The target is a peptidoglycan-binding domain-containing protein from Alphaproteobacteria.

Target sequence: MDAVAGGRLGPGESGRLVEDLQADLAAFGYGLRVHGRYDDETRAVVGAFQRHWRQARVDGIADLETRGRLARLLRERV

Starting nanobody, numbered sequentially along the chain: QVQLVESGGGLVQAGGSLRLSCTASGYSFTINRMAWYRQAPGKERELVAAIRDYRAPYYADSVKGRFTISRDNTKNTVSLQMDSLKPEDTAVYYCNAEVLGEDLDSLTEFWGQGTQVTVSS

Computed backbone of the complex, before any changes:
Amino acid sequence: MDAVAGGRLGPGESGRLVEDLQADLAAFGYGLRVHGRYDDETRAVVGAFQRHWRQARVDGIADLETRGRLARLLRERV
Amino acid sequence: QVQLVESGGGLVQAGGSLRLSCTASGYSFTINRMAWYRQAPGKERELVAAIRDYRAPYYADSVKGRFTISRDNTKNTVSLQMDSLKPEDTAVYYCNAEVLGEDLDSLTEFWGQGTQVTVSS
């Protein structure tokens, strides 16, 4: 596993994976811009998601568990 | 454990075409996202194209209009059709998958071994 396999997204990062995270959060019902930059707004929304759905650690960092929980919850709404 | 098996790399002249393929196999998994990355000598690995449910495919600006990513009906195989190839496309191409396992609500990433694409002038 290399750094790409680490899979967490956090402040200062940008790109399509961040854009996809933002799009997923927006689809789940959060208000935020979908622009591919992990800004303070994105961190706050990730924190809000974690407080409700992954309370073990609320740090605003989209780790693999946070991203997986969001992906699973979105799939279950179908 | 998910395994990614890549095929389709090789040597081709500029202007030519190649089709890369990557199949994910394993037990009890759901693919969240599949992608192709590439890494040229001395450069960082870069995302080339990605495909996932509910969003249009992504393409890096340098390949738009020349490359097409697609998934088969089972969604476990992704292909990258590469047309109008340029020497600048020379790189090792890696398949990447983000996967949801049945055991945990957690994503896991898997990588293929890489396949060399060489575009000669």

All structures and binding effects described here come from computation, and none has been measured.

The first candidate carries T30→I in CDR1. In terms of predicted binding, it is a step backward from the parent sequence. The binder's T30 rests against the target's R75, whereas the mutant cannot be placed reliably on the target. Isoleucine is bulkier and lacks the hydroxyl of threonine, so a small polar residue may be the better neighbour for this arginine.

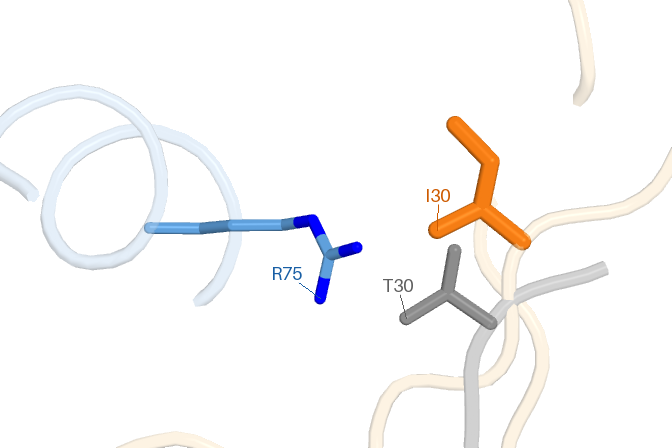
T30→I beside R75, with the old side chain in gray, the new one in orange and the target in blue. Here and below, any dashes link polar atoms that lie close in one sampled model; only those that persist from model to model count as bonds in the text.

The T108→E form of the binder, altered in CDR3, is predicted to grip the target more tightly. Neither threonine nor glutamate keeps up a contact with the target, so the contacts do not explain the gain. An effect on loop conformation or overall charge is conceivable. This candidate becomes the parent sequence.

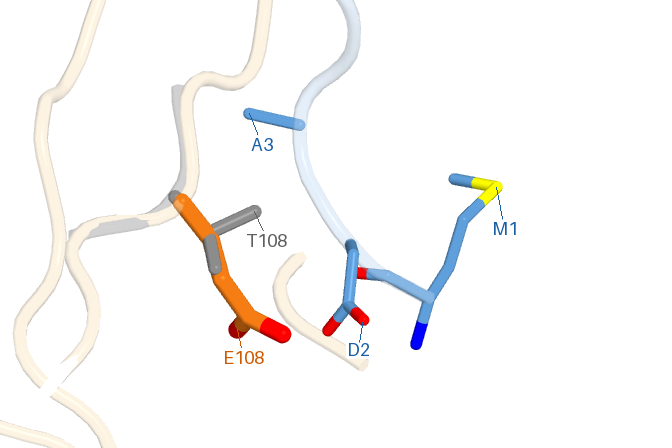
T108→E with the target's M1, D2 and A3.

L100→E, also in CDR3, presumably makes the binder far inferior to the parent sequence, and the mutation is discarded. The leucine lies against the target's G68, A71 and R72, while the glutamate candidate yields no dependable model of the complex. Glycine and alanine leave a shallow patch on a helix that a nonpolar side chain can cover. A carboxylate there would probably shed water at a cost that the nearby arginine cannot repay.

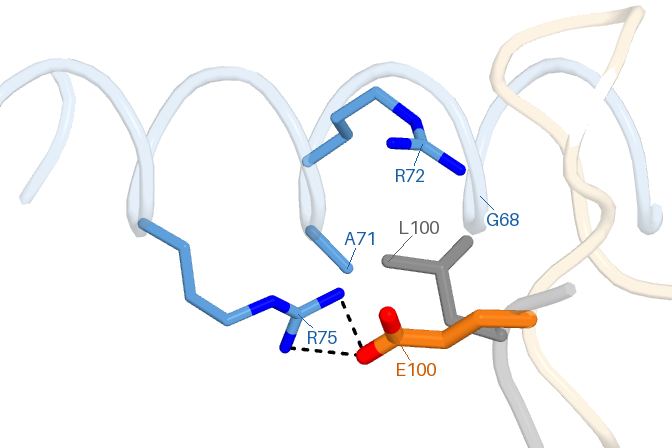
L100→E with the target's G68, A71, R72 and R75.

With E98→Q in CDR3, computed binding deteriorates relative to the parent sequence. The glutamate forms a salt bridge with the target's R67, but glutamine only grazes R67 and L17. Elsewhere, the binder's S106 comes to lie against the target's E65, and its L100 loses touch with R72. Since the two side chains are nearly the same size, the missing negative charge is the likely cause, and E98 stays.

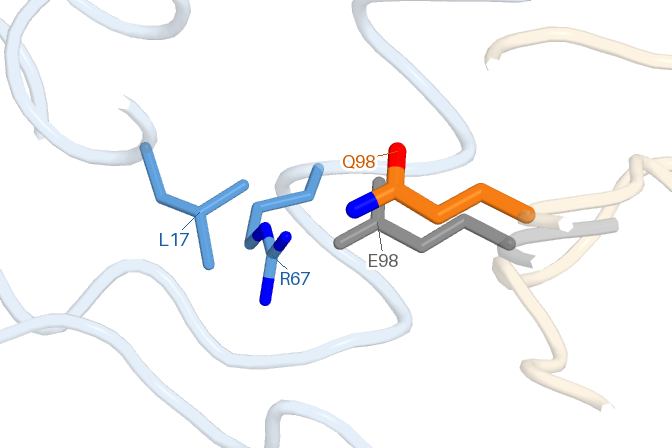
E98→Q with the target's L17 and R67.

The L107→V mutant is expected to bind far less avidly than the parent sequence. In CDR3, L107 makes a main-chain hydrogen bond with the main chain of the target's L64 and settles against R67 and G68. With valine, no trustworthy binding arrangement emerges. Valine is also nonpolar, but it is shorter and branches closer to the backbone, which suggests that the reach and shape of leucine matter here.

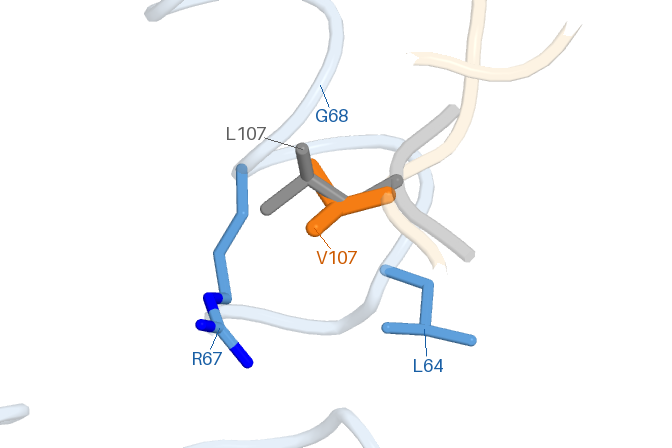
L107→V with the target's L64, R67 and G68.

In terms of modelled binding, R55→A in CDR2 is a large step backward. Although it lies near the like-charged R16 of the target, the arginine forms salt bridges with E19 and D20 and leans on D20 and A23. Alanine sustains none of these contacts. The backbone hydrogen bond from the binder's A56 to R16 also disappears, while its L47 moves against R16. Pairing with this acidic helix face appears to outweigh any repulsion, and R55 is retained.

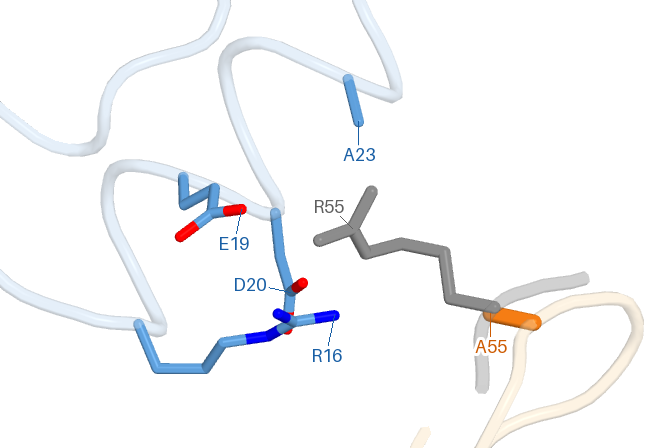
R55→A with the target's R16, E19, D20 and A23.

The D105→N/S106→H/E109→Y form of the binder, with all its mutations in CDR3, is predicted to hold the target more tightly. D105 has salt bridges to the target's R69 and R72 and a main-chain hydrogen bond with R69. Asparagine gives these up, but still lies against R69 and hydrogen-bonds to R72. S106 only brushes the target's L64, E65 and G68, whereas histidine sits firmly against L64 and E65. E109 hardly reaches the target's G6 and G7, whereas tyrosine contacts V4 and L64 and hydrogen-bonds to R67.

The added packing of the two rings may more than offset the lost ion pairs, although no single mutation can be given the credit. All three are carried into the new parent sequence.

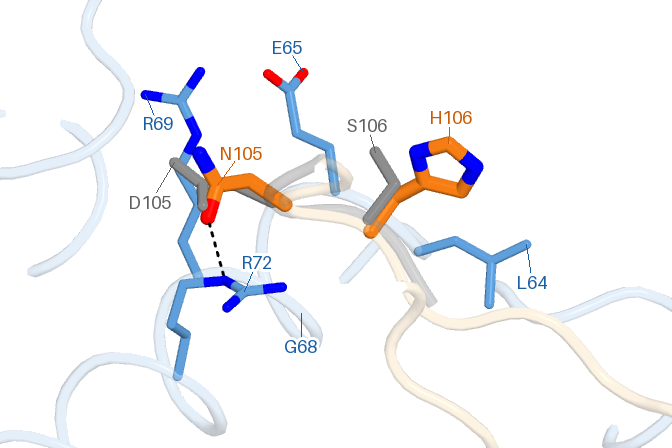
D105→N and S106→H with the target's L64, E65, G68, R69 and R72.

R52→L in CDR2 presumably leaves the binder far inferior to the parent sequence. The arginine lies along the target's D20 and forms salt bridges with D20 and D24, while leucine makes only glancing contact with D20. The binder's R55 picks up D24 but releases E19, and its A56 loses the hydrogen bond to R16. A nonpolar residue cannot complement these carboxylates, and one arginine seemingly cannot do the work of both. R52 remains.

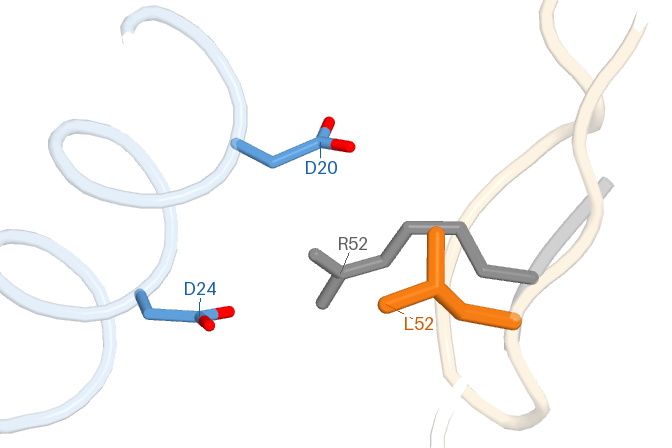
R52→L with the target's D20 and D24.

With L104→G in CDR3, computed binding improves over the parent sequence. Both residues hydrogen-bond to the target's R72 through the backbone, so the leucine side chain is not needed for that contact. In CDR1, the binder's N32 gains a hydrogen bond to the target's R75. Glycine permits backbone angles that leucine disfavours and may let the binder seat itself better, though the local contacts do not establish this. The candidate becomes the parent sequence.

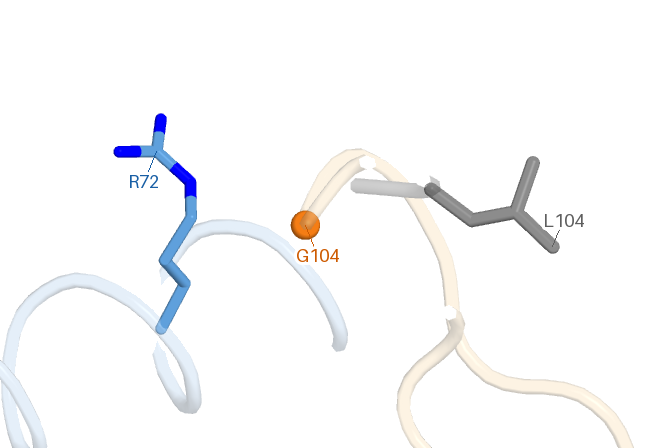
L104→G with the target's R72.

The Y109→K mutant should, by prediction, bind far less avidly than the parent sequence. In the parent, the tyrosine lies against the target's A5, G6 and L64 and hydrogen-bonds to R67, whereas lysine merely skims A3. The hydrogen bonds from the binder's I31 and N32 to R75 vanish as well. A positive charge is probably ill suited to a largely nonpolar site bordered by an arginine, and the mutation is dropped.

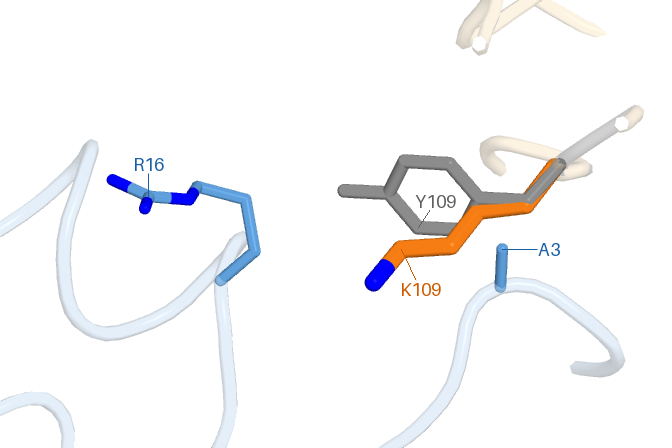
Y109→K with the target's A3 and R16, the old binder laid onto the new pose.

In terms of predicted binding, the CDR3 combination L100→M/D103→G/N105→P is a large step backward from the parent sequence. There, L100 covers the target's G68 and R72, D103 lightly touches R72, and N105 now only grazes E65 and R69. None of the replacements holds a lasting contact, the binder shifts on the target, and its I31 and N32 lose their hydrogen bonds to R75. Glycine and proline could reshape the loop, and methionine could fit less well than leucine, but these effects cannot be separated.

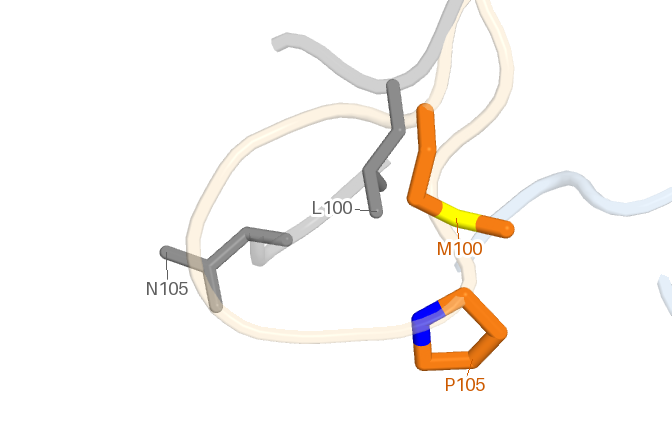
L100→M and N105→P, with the old binder laid onto the new pose and no target residue close enough to be drawn.

The Y58→F/L107→V/Y109→R form of the binder is modelled as gripping the target much less tightly. In CDR2, phenylalanine rests on the target's R16 just as tyrosine does. V107 here keeps the main-chain hydrogen bond with L64 and lies against L64 and R67, but no longer covers G68. R109 exchanges the tyrosine's contacts for a hydrogen bond to the backbone of the target's V4 and contact with G7, and it brings a positive charge close to R67. The binder's N32 also parts from R75, and its framework residue Y37 from A5.

The result agrees with the earlier losses from valine at 107 and lysine at 109, so it says little about Y58→F itself. The parent sequence is unchanged.

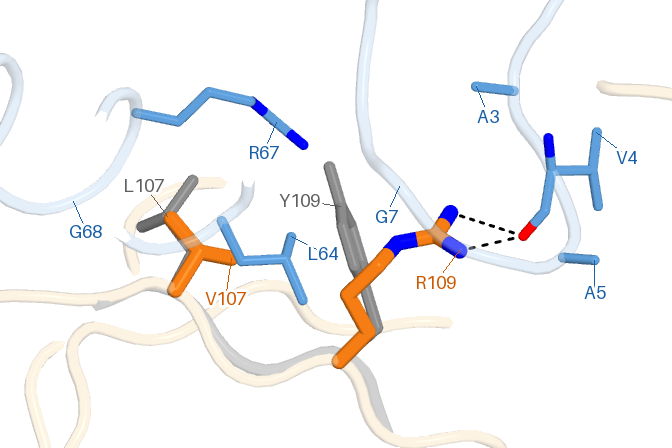
Y109→R and L107→V with the target's A3, V4, A5, G7, L64, R67 and G68.

I31→D in CDR1 presumably makes the binder far inferior to the parent sequence. The backbone of I31 hydrogen-bonds to the target's R75, whereas aspartate scarcely meets that residue, and a new salt bridge between the binder's R33 and the target's D20 does not compensate. An acid near an arginine might be expected to help, but isoleucine may serve to hold the loop so that its backbone faces R75. I31 is kept.

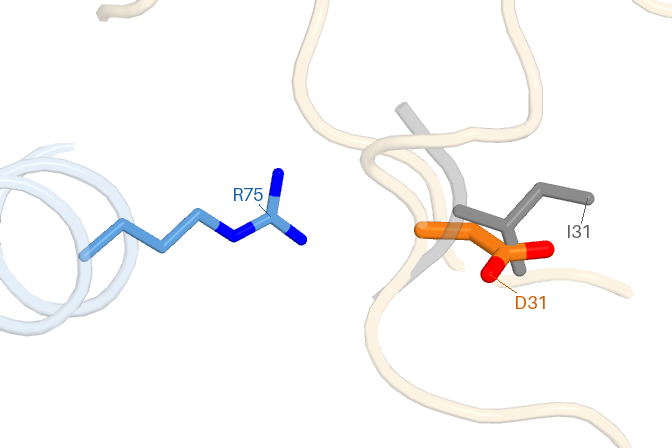
I31→D with the target's R75.

With D53→Q/L100→A/L107→F, computed binding deteriorates sharply. In the parent sequence, D53 of CDR2 has only marginal contact with the target's R75, while the two leucines together cover G68 and reach R67 and R72. The candidate finds no reliable placement, so its contacts cannot be read. Shrinking one leucine and enlarging the other may spoil the fit against the helix, although a contribution from D53→Q cannot be excluded.

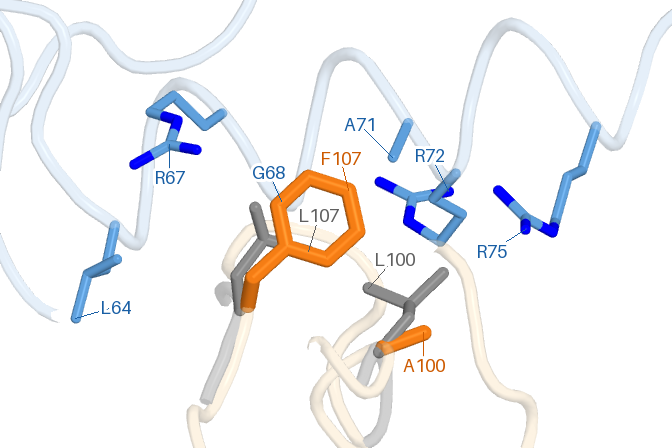
L107→F and L100→A with the target's L64, R67, G68, A71, R72 and R75, the variant laid onto the earlier design's pose.

The Y109→L mutant is expected to bind about as well as the parent sequence. Leucine preserves the contacts with the target's G6 and L64 while giving up A5 and the hydrogen bond to R67. Taken with the lysine and arginine candidates, this suggests that the position needs uncharged, hydrophobic bulk more than a ring or a hydroxyl. With no clear gain, tyrosine stays.

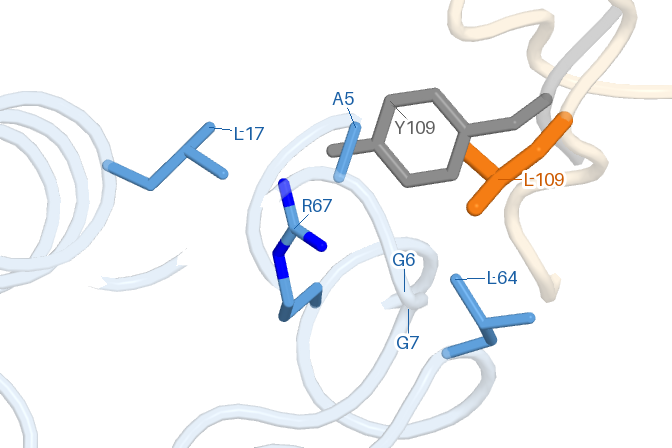
Y109→L with the target's A5, G6, G7, L17, L64 and R67.

In terms of modelled binding, R33→N/D53→N/E98→Q falls far behind the parent sequence. There, R33 of CDR1 lies against the target's L17, D53 just brushes R75, and E98 pairs with R67. With all three charges removed, the complex cannot be modelled with confidence. E98→Q was unfavourable alone in an earlier parent and probably contributes, but the shares of the other mutations are unknown.

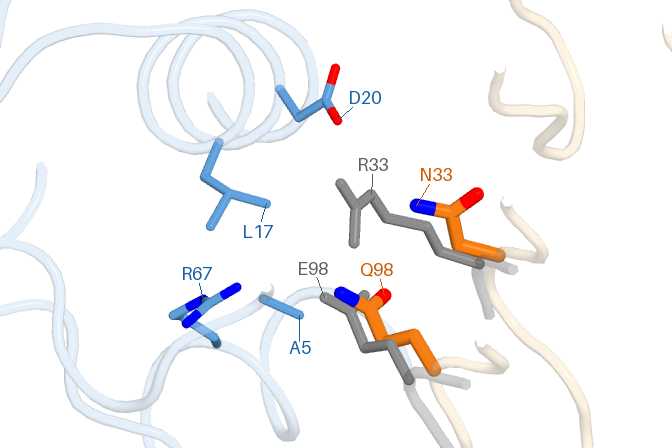
R33→N and E98→Q with the target's A5, L17, D20 and R67.

The best design therefore carries L104→G/D105→N/S106→H/T108→E/E109→Y, all in CDR3. It is predicted to bind far better than the starting nanobody, and its interface is modelled with confidence.

Final sequence: QVQLVESGGGLVQAGGSLRLSCTASGYSFTINRMAWYRQAPGKERELVAAIRDYRAPYYADSVKGRFTISRDNTKNTVSLQMDSLKPEDTAVYYCNAEVLGEDGNHLEYFWGQGTQVTVSS

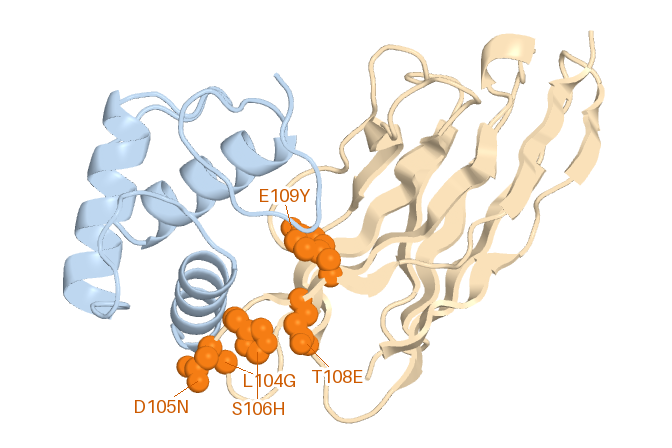
The whole final complex, with the target in pale blue, the binder in pale orange and the side chains that differ from the start as orange spheres.

The predictions favour a binder that matches charge at two sites: arginines at 52 and 55 facing the target's E19, D20 and D24, and glutamate at 98 facing R67. They favour leucines at 100 and 107 over the helix surface around the target's G68, and a sizeable hydrophobic residue, tyrosine or leucine, at 109 against G6 and L64. Threonine at 30 and isoleucine at 31 are preferred near the target's R75, as is glycine at 104, whose backbone meets R72. Glutamate at 108 helps without a steady contact, while N105 and H106 are supported only in combination with Y109.

The same predictions argue against neutralising positions 52, 55 or 98, shortening L107, or placing a positive charge at 109. They also warn against adding acids simply because the target's arginines are near, since both I31→D and L100→E bring large computed losses.